The target was the Co2+/Mg2+ efflux protein ApaG from Bacteroidota.

Target sequence: MQALTTHGIRIGVESDFRPGQSFPHRSQYLHVYTIHIKNYNEYPVQLISRHWDITEGDGSKKVVDGPGVVGEQPLIEPEGFHSYSSFCVLAFPLGRMSGYYTMIRLDTGEAFNVDIPAFNLVVPDLLN

Starting minibinder: KKKKVKFLFEVIFIGKGDPDLTFTISEEATKEELKKSLEKLAKEAEKKGFPTEAASQILEAALEFIIEND

All structures and binding effects here were computed, and none was measured.

## Mutant 1

Weaker binding was computed for glutamate in place of Phe50 with tyrosine in place of both Ala62 and Phe65. The binder's loop residue Phe50 had only grazed the target, while Ala62 and Phe65, on helix 2, had packed against target Phe87. Two tyrosines may have crowded that patch, but no reliable pose emerged.

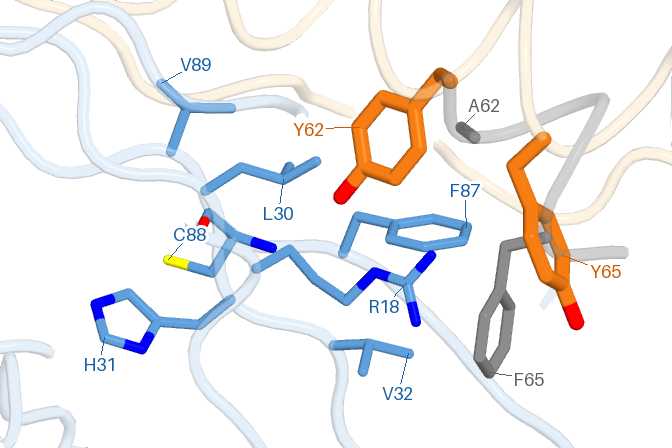
Tyrosines in place of Ala62 and Phe65, overlaid on the baseline pose near target Val32 and Phe87 (old side chains gray, new orange, target blue). Dashes in these pictures mark polar contacts in a single prediction; some don't hold up in repeat predictions, and the text doesn't count them.

## Mutant 2

Aspartate in place of Glu10 and threonine in place of Phe13 yielded a binder predicted to grip less firmly. On binder strand 1, Glu10 had formed a salt bridge with target Arg50, and Phe13 had rested against target Val89. Shorter side chains might have reached these partners poorly, though the pose was uncertain.

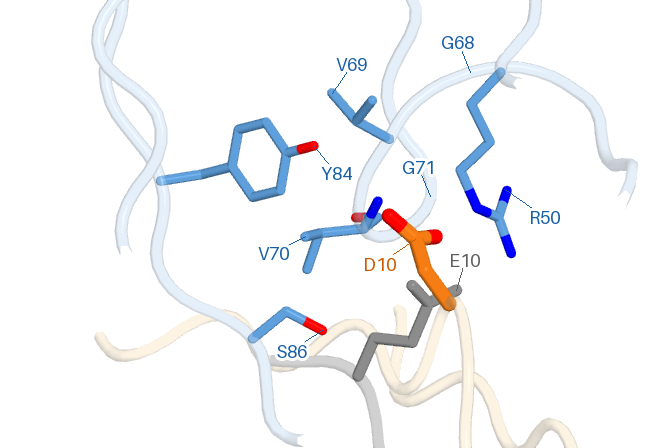
Aspartate in place of Glu10, overlaid on the baseline pose near target Arg50 and Ser86.

## Mutant 3

Incorporating aspartate in place of Glu10, phenylalanine in place of Ile12 and threonine in place of Ser26 was predicted to reduce affinity. Binder Ile12 had paired its backbone with target Phe87 and Val89, while Ser26 on strand 2 was peripheral. A bulky ring may have disturbed the pairing, but the mutant could not be placed confidently.

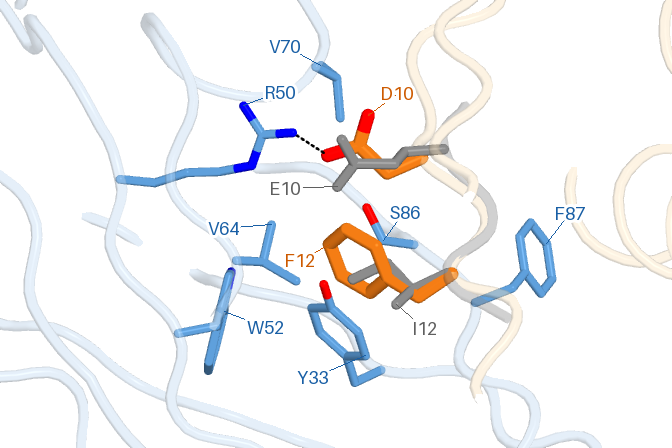
Phenylalanine and aspartate in place of Ile12 and Glu10, near target Arg50 and Phe87.

## Mutant 4

According to the model, arginine in place of Lys16 and alanine in place of Glu68 likely diminished binding. The binder's loop residue Lys16 had lain against target Ala91 and Phe92, whereas helical Glu68 had hardly reached target Arg18. Without a dependable pose, the cause stayed unclear.

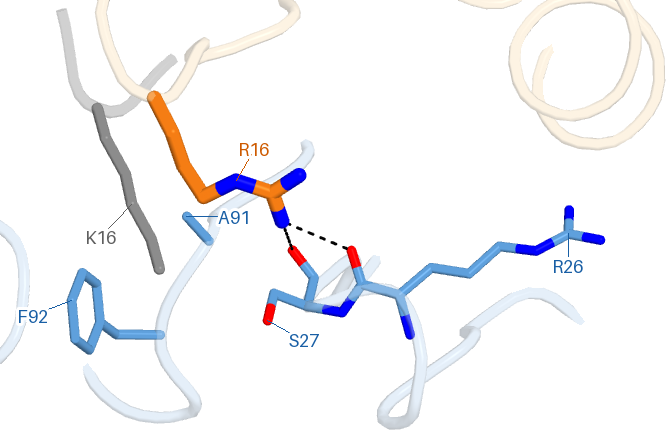
Arginine in place of Lys16, near target Ala91 and Phe92.

## Mutant 5

With aspartate in place of both Ile14 and Phe65, the binder was predicted to underperform the baseline. Its Ile14 had packed against target residues including Ile54 and Leu90, and its Phe65 against Arg18, Val32 and Phe87. No credible pose remained, plausibly because burying charges against nonpolar groups is costly.

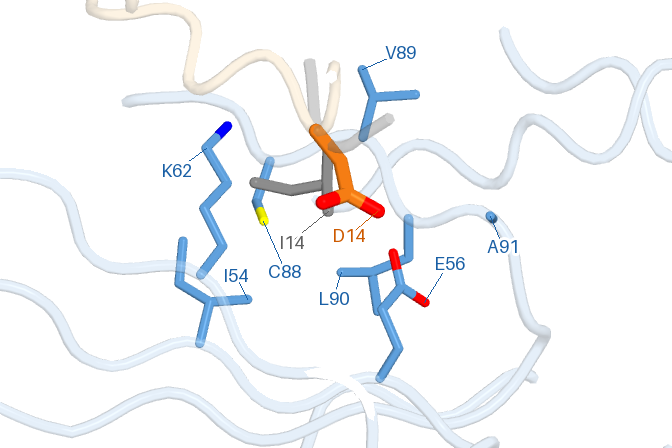
Aspartate in place of Ile14, near target Ile54, Glu56 and Leu90.

## Mutant 6

Binding was computed to weaken with glutamate in place of Leu8 and serine in place of Ala61. Binder Leu8 had contacted target Glu72, and Ala61 target Gln21. Repulsion between the glutamates was one possible cause, although the pose was unresolved. The starting design remained the baseline.

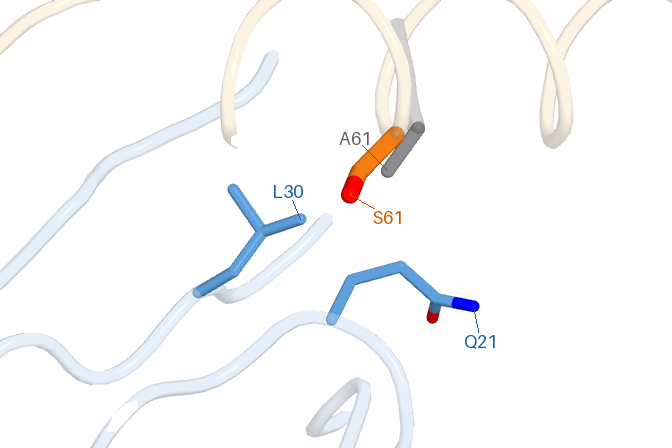
Serine in place of Ala61, near target Gln21 and Leu30.

## Mutant 7

Glycine in place of Ala54 and valine in place of Ala62 yielded a firmer predicted grip, and both were carried forward. Binder loop position 54 stayed marginal, while Val62 kept the contact with target Phe87, perhaps filling the space better than alanine. Binder Ile12 also gained packing against target Val64, and Ile14 lost it against target Glu56.

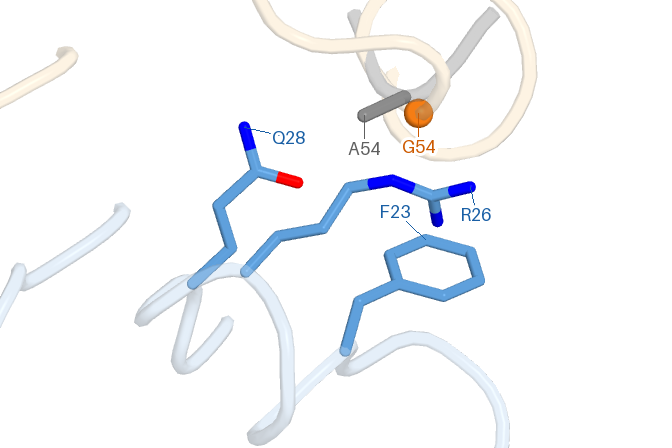
Glycine in place of Ala54, near target Phe23, Arg26 and Gln28.

## Mutant 8

Introducing isoleucine in place of Phe9, alanine in place of Glu10 and methionine in place of Ile66 was expected to reduce affinity sharply. Binder Phe9 had packed against target Phe87, which Ile66 only brushed. Alanine could not reproduce glutamate's side-chain bonds to target Tyr33 and Arg50, a possible reason no convincing pose was found.

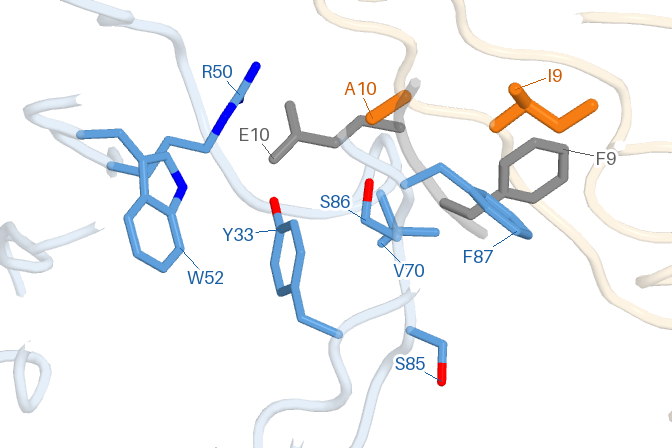
Alanine and isoleucine in place of Glu10 and Phe9, near target Arg50 and Phe87.

## Mutant 9

In the model, arginine in place of Gly15, glutamate in place of Asp20 and tyrosine in place of Phe65 likely enhanced binding. This mutant became the baseline. In the binder's loop, Arg15 and Asp18 gained backbone hydrogen bonds to target Lys62, while position 20 traded its Lys62 salt bridge for packing against target Val64. Tyr65 preserved phenylalanine's contacts, suggesting it had not by itself caused mutant 1's decline.

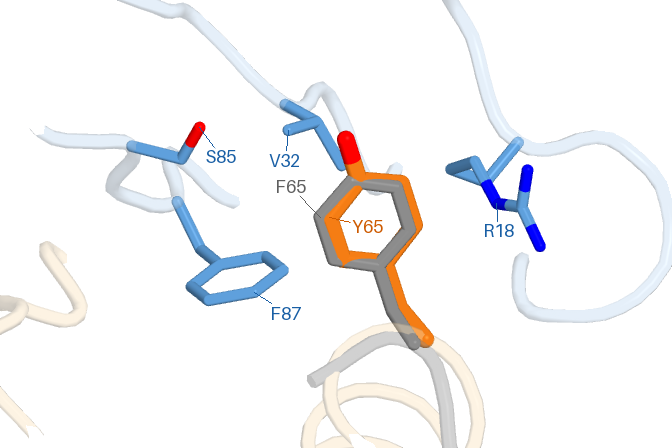
Tyrosine in place of Phe65, near target Arg18, Val32 and Phe87.

## Mutant 10

With glycine in place of Leu8 and aspartate in place of Glu10, predicted binding roughly matched the baseline, which was retained. Binder Gly8 gave up packing against target Val70 and Glu72. Asp10 lost hydrogen bonds to target Tyr33 and Trp52 but kept the Arg50 salt bridge and backbone bonds, which apparently sufficed here.

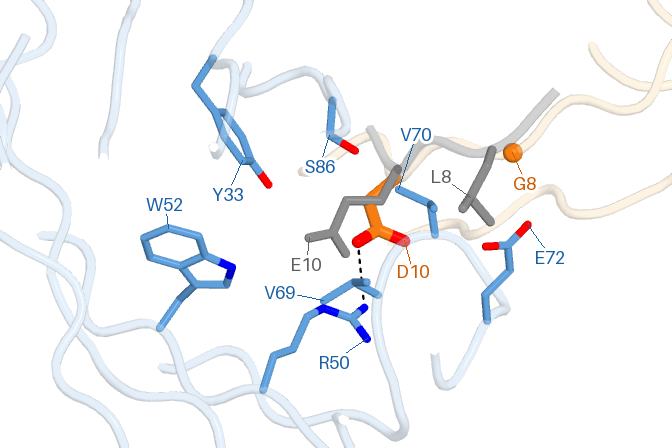
Aspartate and glycine in place of Glu10 and Leu8, near target Arg50 and Glu72.

## Mutant 11

Much weaker binding was computed for lysine in place of Thr24 and isoleucine in place of Glu53. Thr24, on binder strand 2, had sat against target Val70, and the loop's Glu53 had formed a salt bridge with target Arg26. Either adding charge beside valine or removing that bridge could have hurt; the pose was too uncertain to tell.

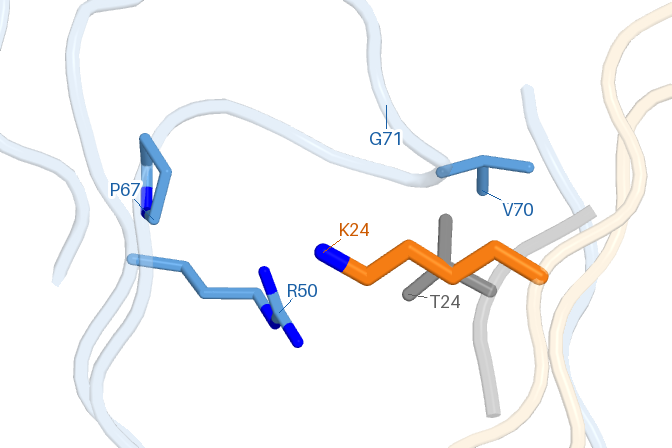
Lysine in place of Thr24, near target Arg50 and Val70.

## Mutant 12

Leucine in place of Phe9 and methionine in place of Glu10 gave a far looser predicted grip. No trustworthy pose resulted. The binder had lost both an aromatic ring beside target Phe87 and the charge that paired with target Arg50, and similar bulk was seemingly no replacement.

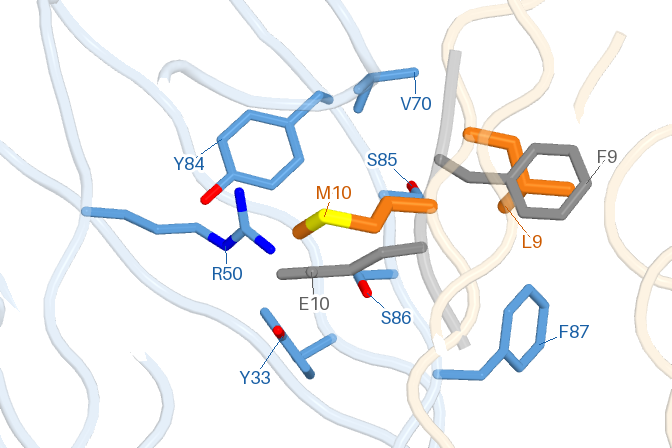
Methionine and leucine in place of Glu10 and Phe9, near target Arg50 and Phe87.

## Mutant 13

Incorporating serine in place of Phe9, valine in place of Glu10 and glutamate in place of Ile66 was predicted to lower affinity greatly. Binder Phe9 and Ile66 had both met target Phe87. Polar replacements probably suited that ring poorly, and valine offered target Arg50 no charge, though the binder's placement was unreliable.

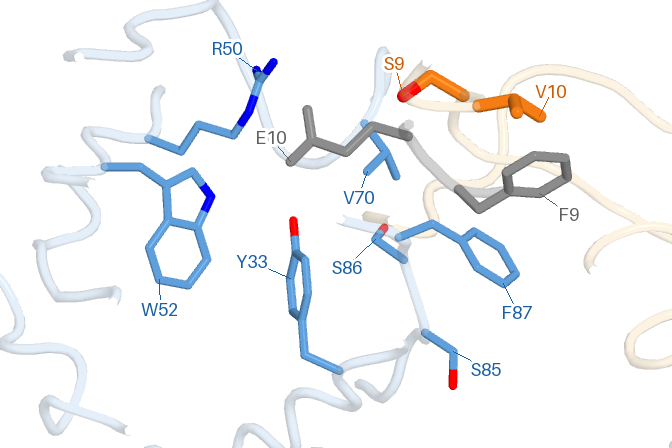
Valine and serine in place of Glu10 and Phe9, overlaid on the baseline pose near target Arg50 and Phe87.

## Mutant 14

The model indicated that isoleucine in place of Phe9, asparagine in place of Phe13 and lysine in place of Ile58 likely diminished binding severely. The binder's phenylalanines had covered target Phe87 and Val89, and its helical Ile58 had nestled among target Phe23, Gln28, Leu30 and Val89. Lost hydrophobic packing may explain why no pose was well supported.

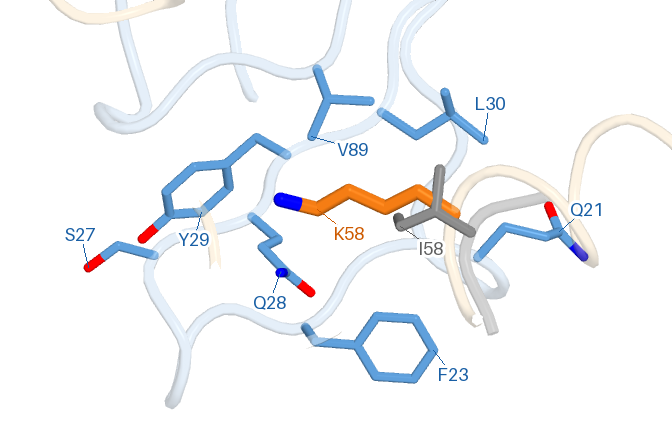
Lysine in place of Ile58, overlaid on the baseline pose near target Phe23, Leu30 and Val89.

## Mutant 15

With leucine in place of Asp18 and glutamate in place of Gln57, the binder far outperformed the baseline in predicted binding and replaced it. Leu18 lost a backbone hydrogen bond to target Lys62, and Glu57 only skimmed glutamine's former partners, target Phe23 and Arg26. Binder Phe9 and Tyr65 gained packing against target Ser86 and Gln21, respectively, but binder Ile14 and Arg15 shed contacts. These changes did not explain so large a gain.

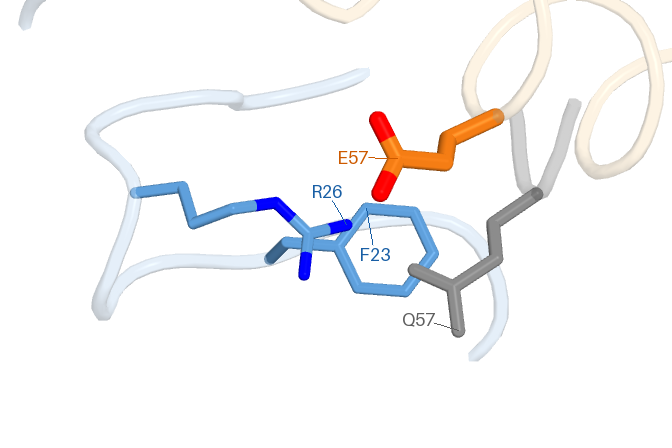
Glutamate in place of Gln57, near target Phe23 and Arg26.

## Mutant 16

Computed binding was far weaker with aspartate in place of Glu10 and asparagine in place of Ser26. Binder Asp10 still bridged to target Arg50 but lost the hydrogen bonds to Tyr33 and Trp52. Binder position 26 switched its hydrogen bond from target Glu72 to the Gly71 backbone. Since mutant 10 had tolerated aspartate, the asparagine or the changed baseline may have mattered.

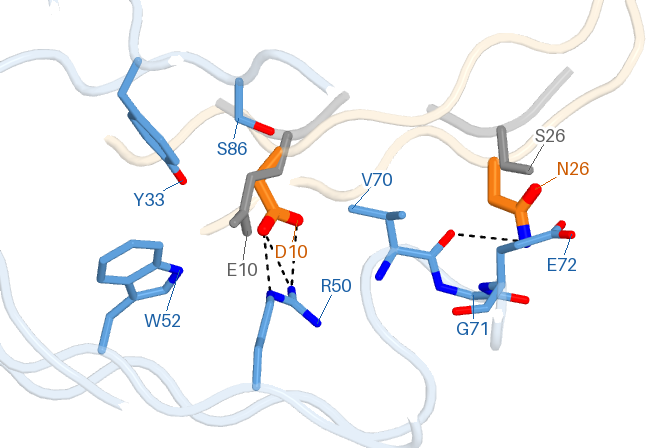
Aspartate and asparagine in place of Glu10 and Ser26, near target Arg50, Gly71 and Glu72.

## Mutant 17

Aspartate in place of Glu10 and proline in place of Lys16 produced a binder expected to hold much less firmly. Asp10 again lacked the bonds to target Tyr33 and Trp52. Pro16 still met target Ala91 but lost lysine's hydrogen bond to Ser27 and packing against Phe92, perhaps because proline is short and rigid. Neither substitution's share could be isolated.

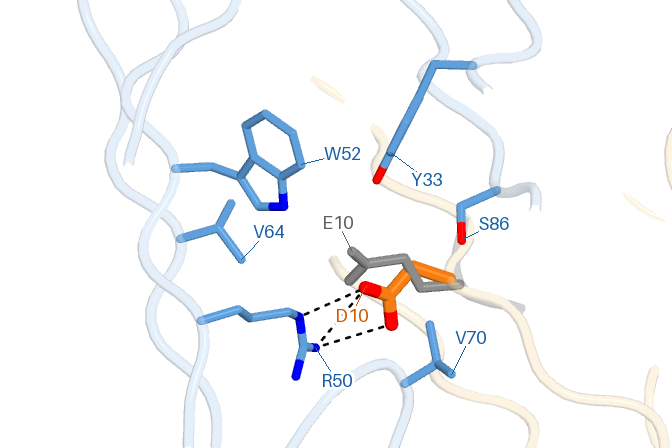
Aspartate in place of Glu10, near target Tyr33, Arg50 and Trp52.

## Mutant 18

Introducing valine in place of Ile14 and glutamine in place of Ile58 reduced predicted affinity. Binder Val14 gained contacts, including backbone pairing with target Ala91, while Gln58 bonded to the target's Gln21 backbone and left Gln28. Binder Phe9, Glu10 and Phe13 lost contact or bonding with target Ser86, Trp52 and Gln28, respectively. Those losses, or a polar amide beside target Phe23 and Val89, may have outweighed the gains.

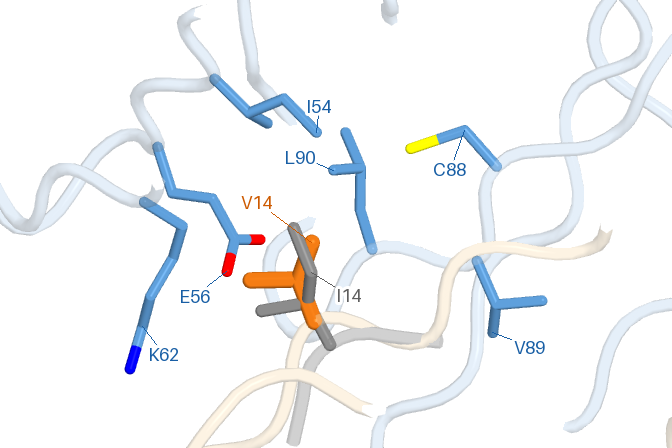
Valine in place of Ile14, near target Ile54, Val89 and Leu90.

## The resulting design

The best predicted binder was mutant 15: KKKKVKFLFEVIFIRKGLPELTFTISEEATKEELKKSLEKLAKEAEKKGFPTEGASEILEAVLEYIIEND

It carried Arg15, Leu18, Glu20, Gly54, Glu57, Val62 and Tyr65, had a confidently modelled interface, and was predicted to bind far better than the starting design. These substitutions arrived in groups, so none earned individual credit.

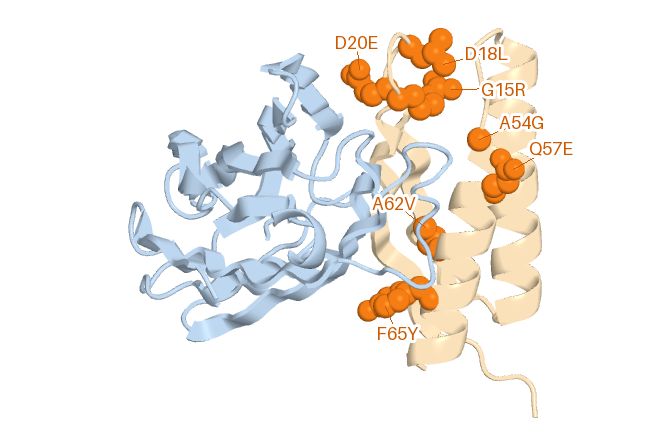
The final complex, with the target pale blue, the binder pale orange and the substituted side chains as orange spheres.

## What the predictions favored

The predictions favored a binder strand whose backbone paired with target Phe87 and Val89 through positions 10, 12 and 14. Its preferred side chains were aromatic at 9 and 13, branched and nonpolar at 11, 12 and 14, and acidic at 10. Glutamate there engaged target Arg50, Tyr33 and Trp52, whereas aspartate was tolerated in only one combination.

On binder helix 2, they favored isoleucine at 58 against target Phe23 and Val89, with a compact nonpolar residue at 62 and an aromatic ring at 65 against target Phe87. At the edges, the best design kept Lys16 by target Phe92, Thr24 by target Val70, and Lys6 and Ser26 by target Glu72.

The predictions argued against putting charged or strongly polar groups at binder positions 9, 13, 14, 58 and 65, and against removing the acid at 10 together with the ring at 9. Each caution rested on combined substitutions.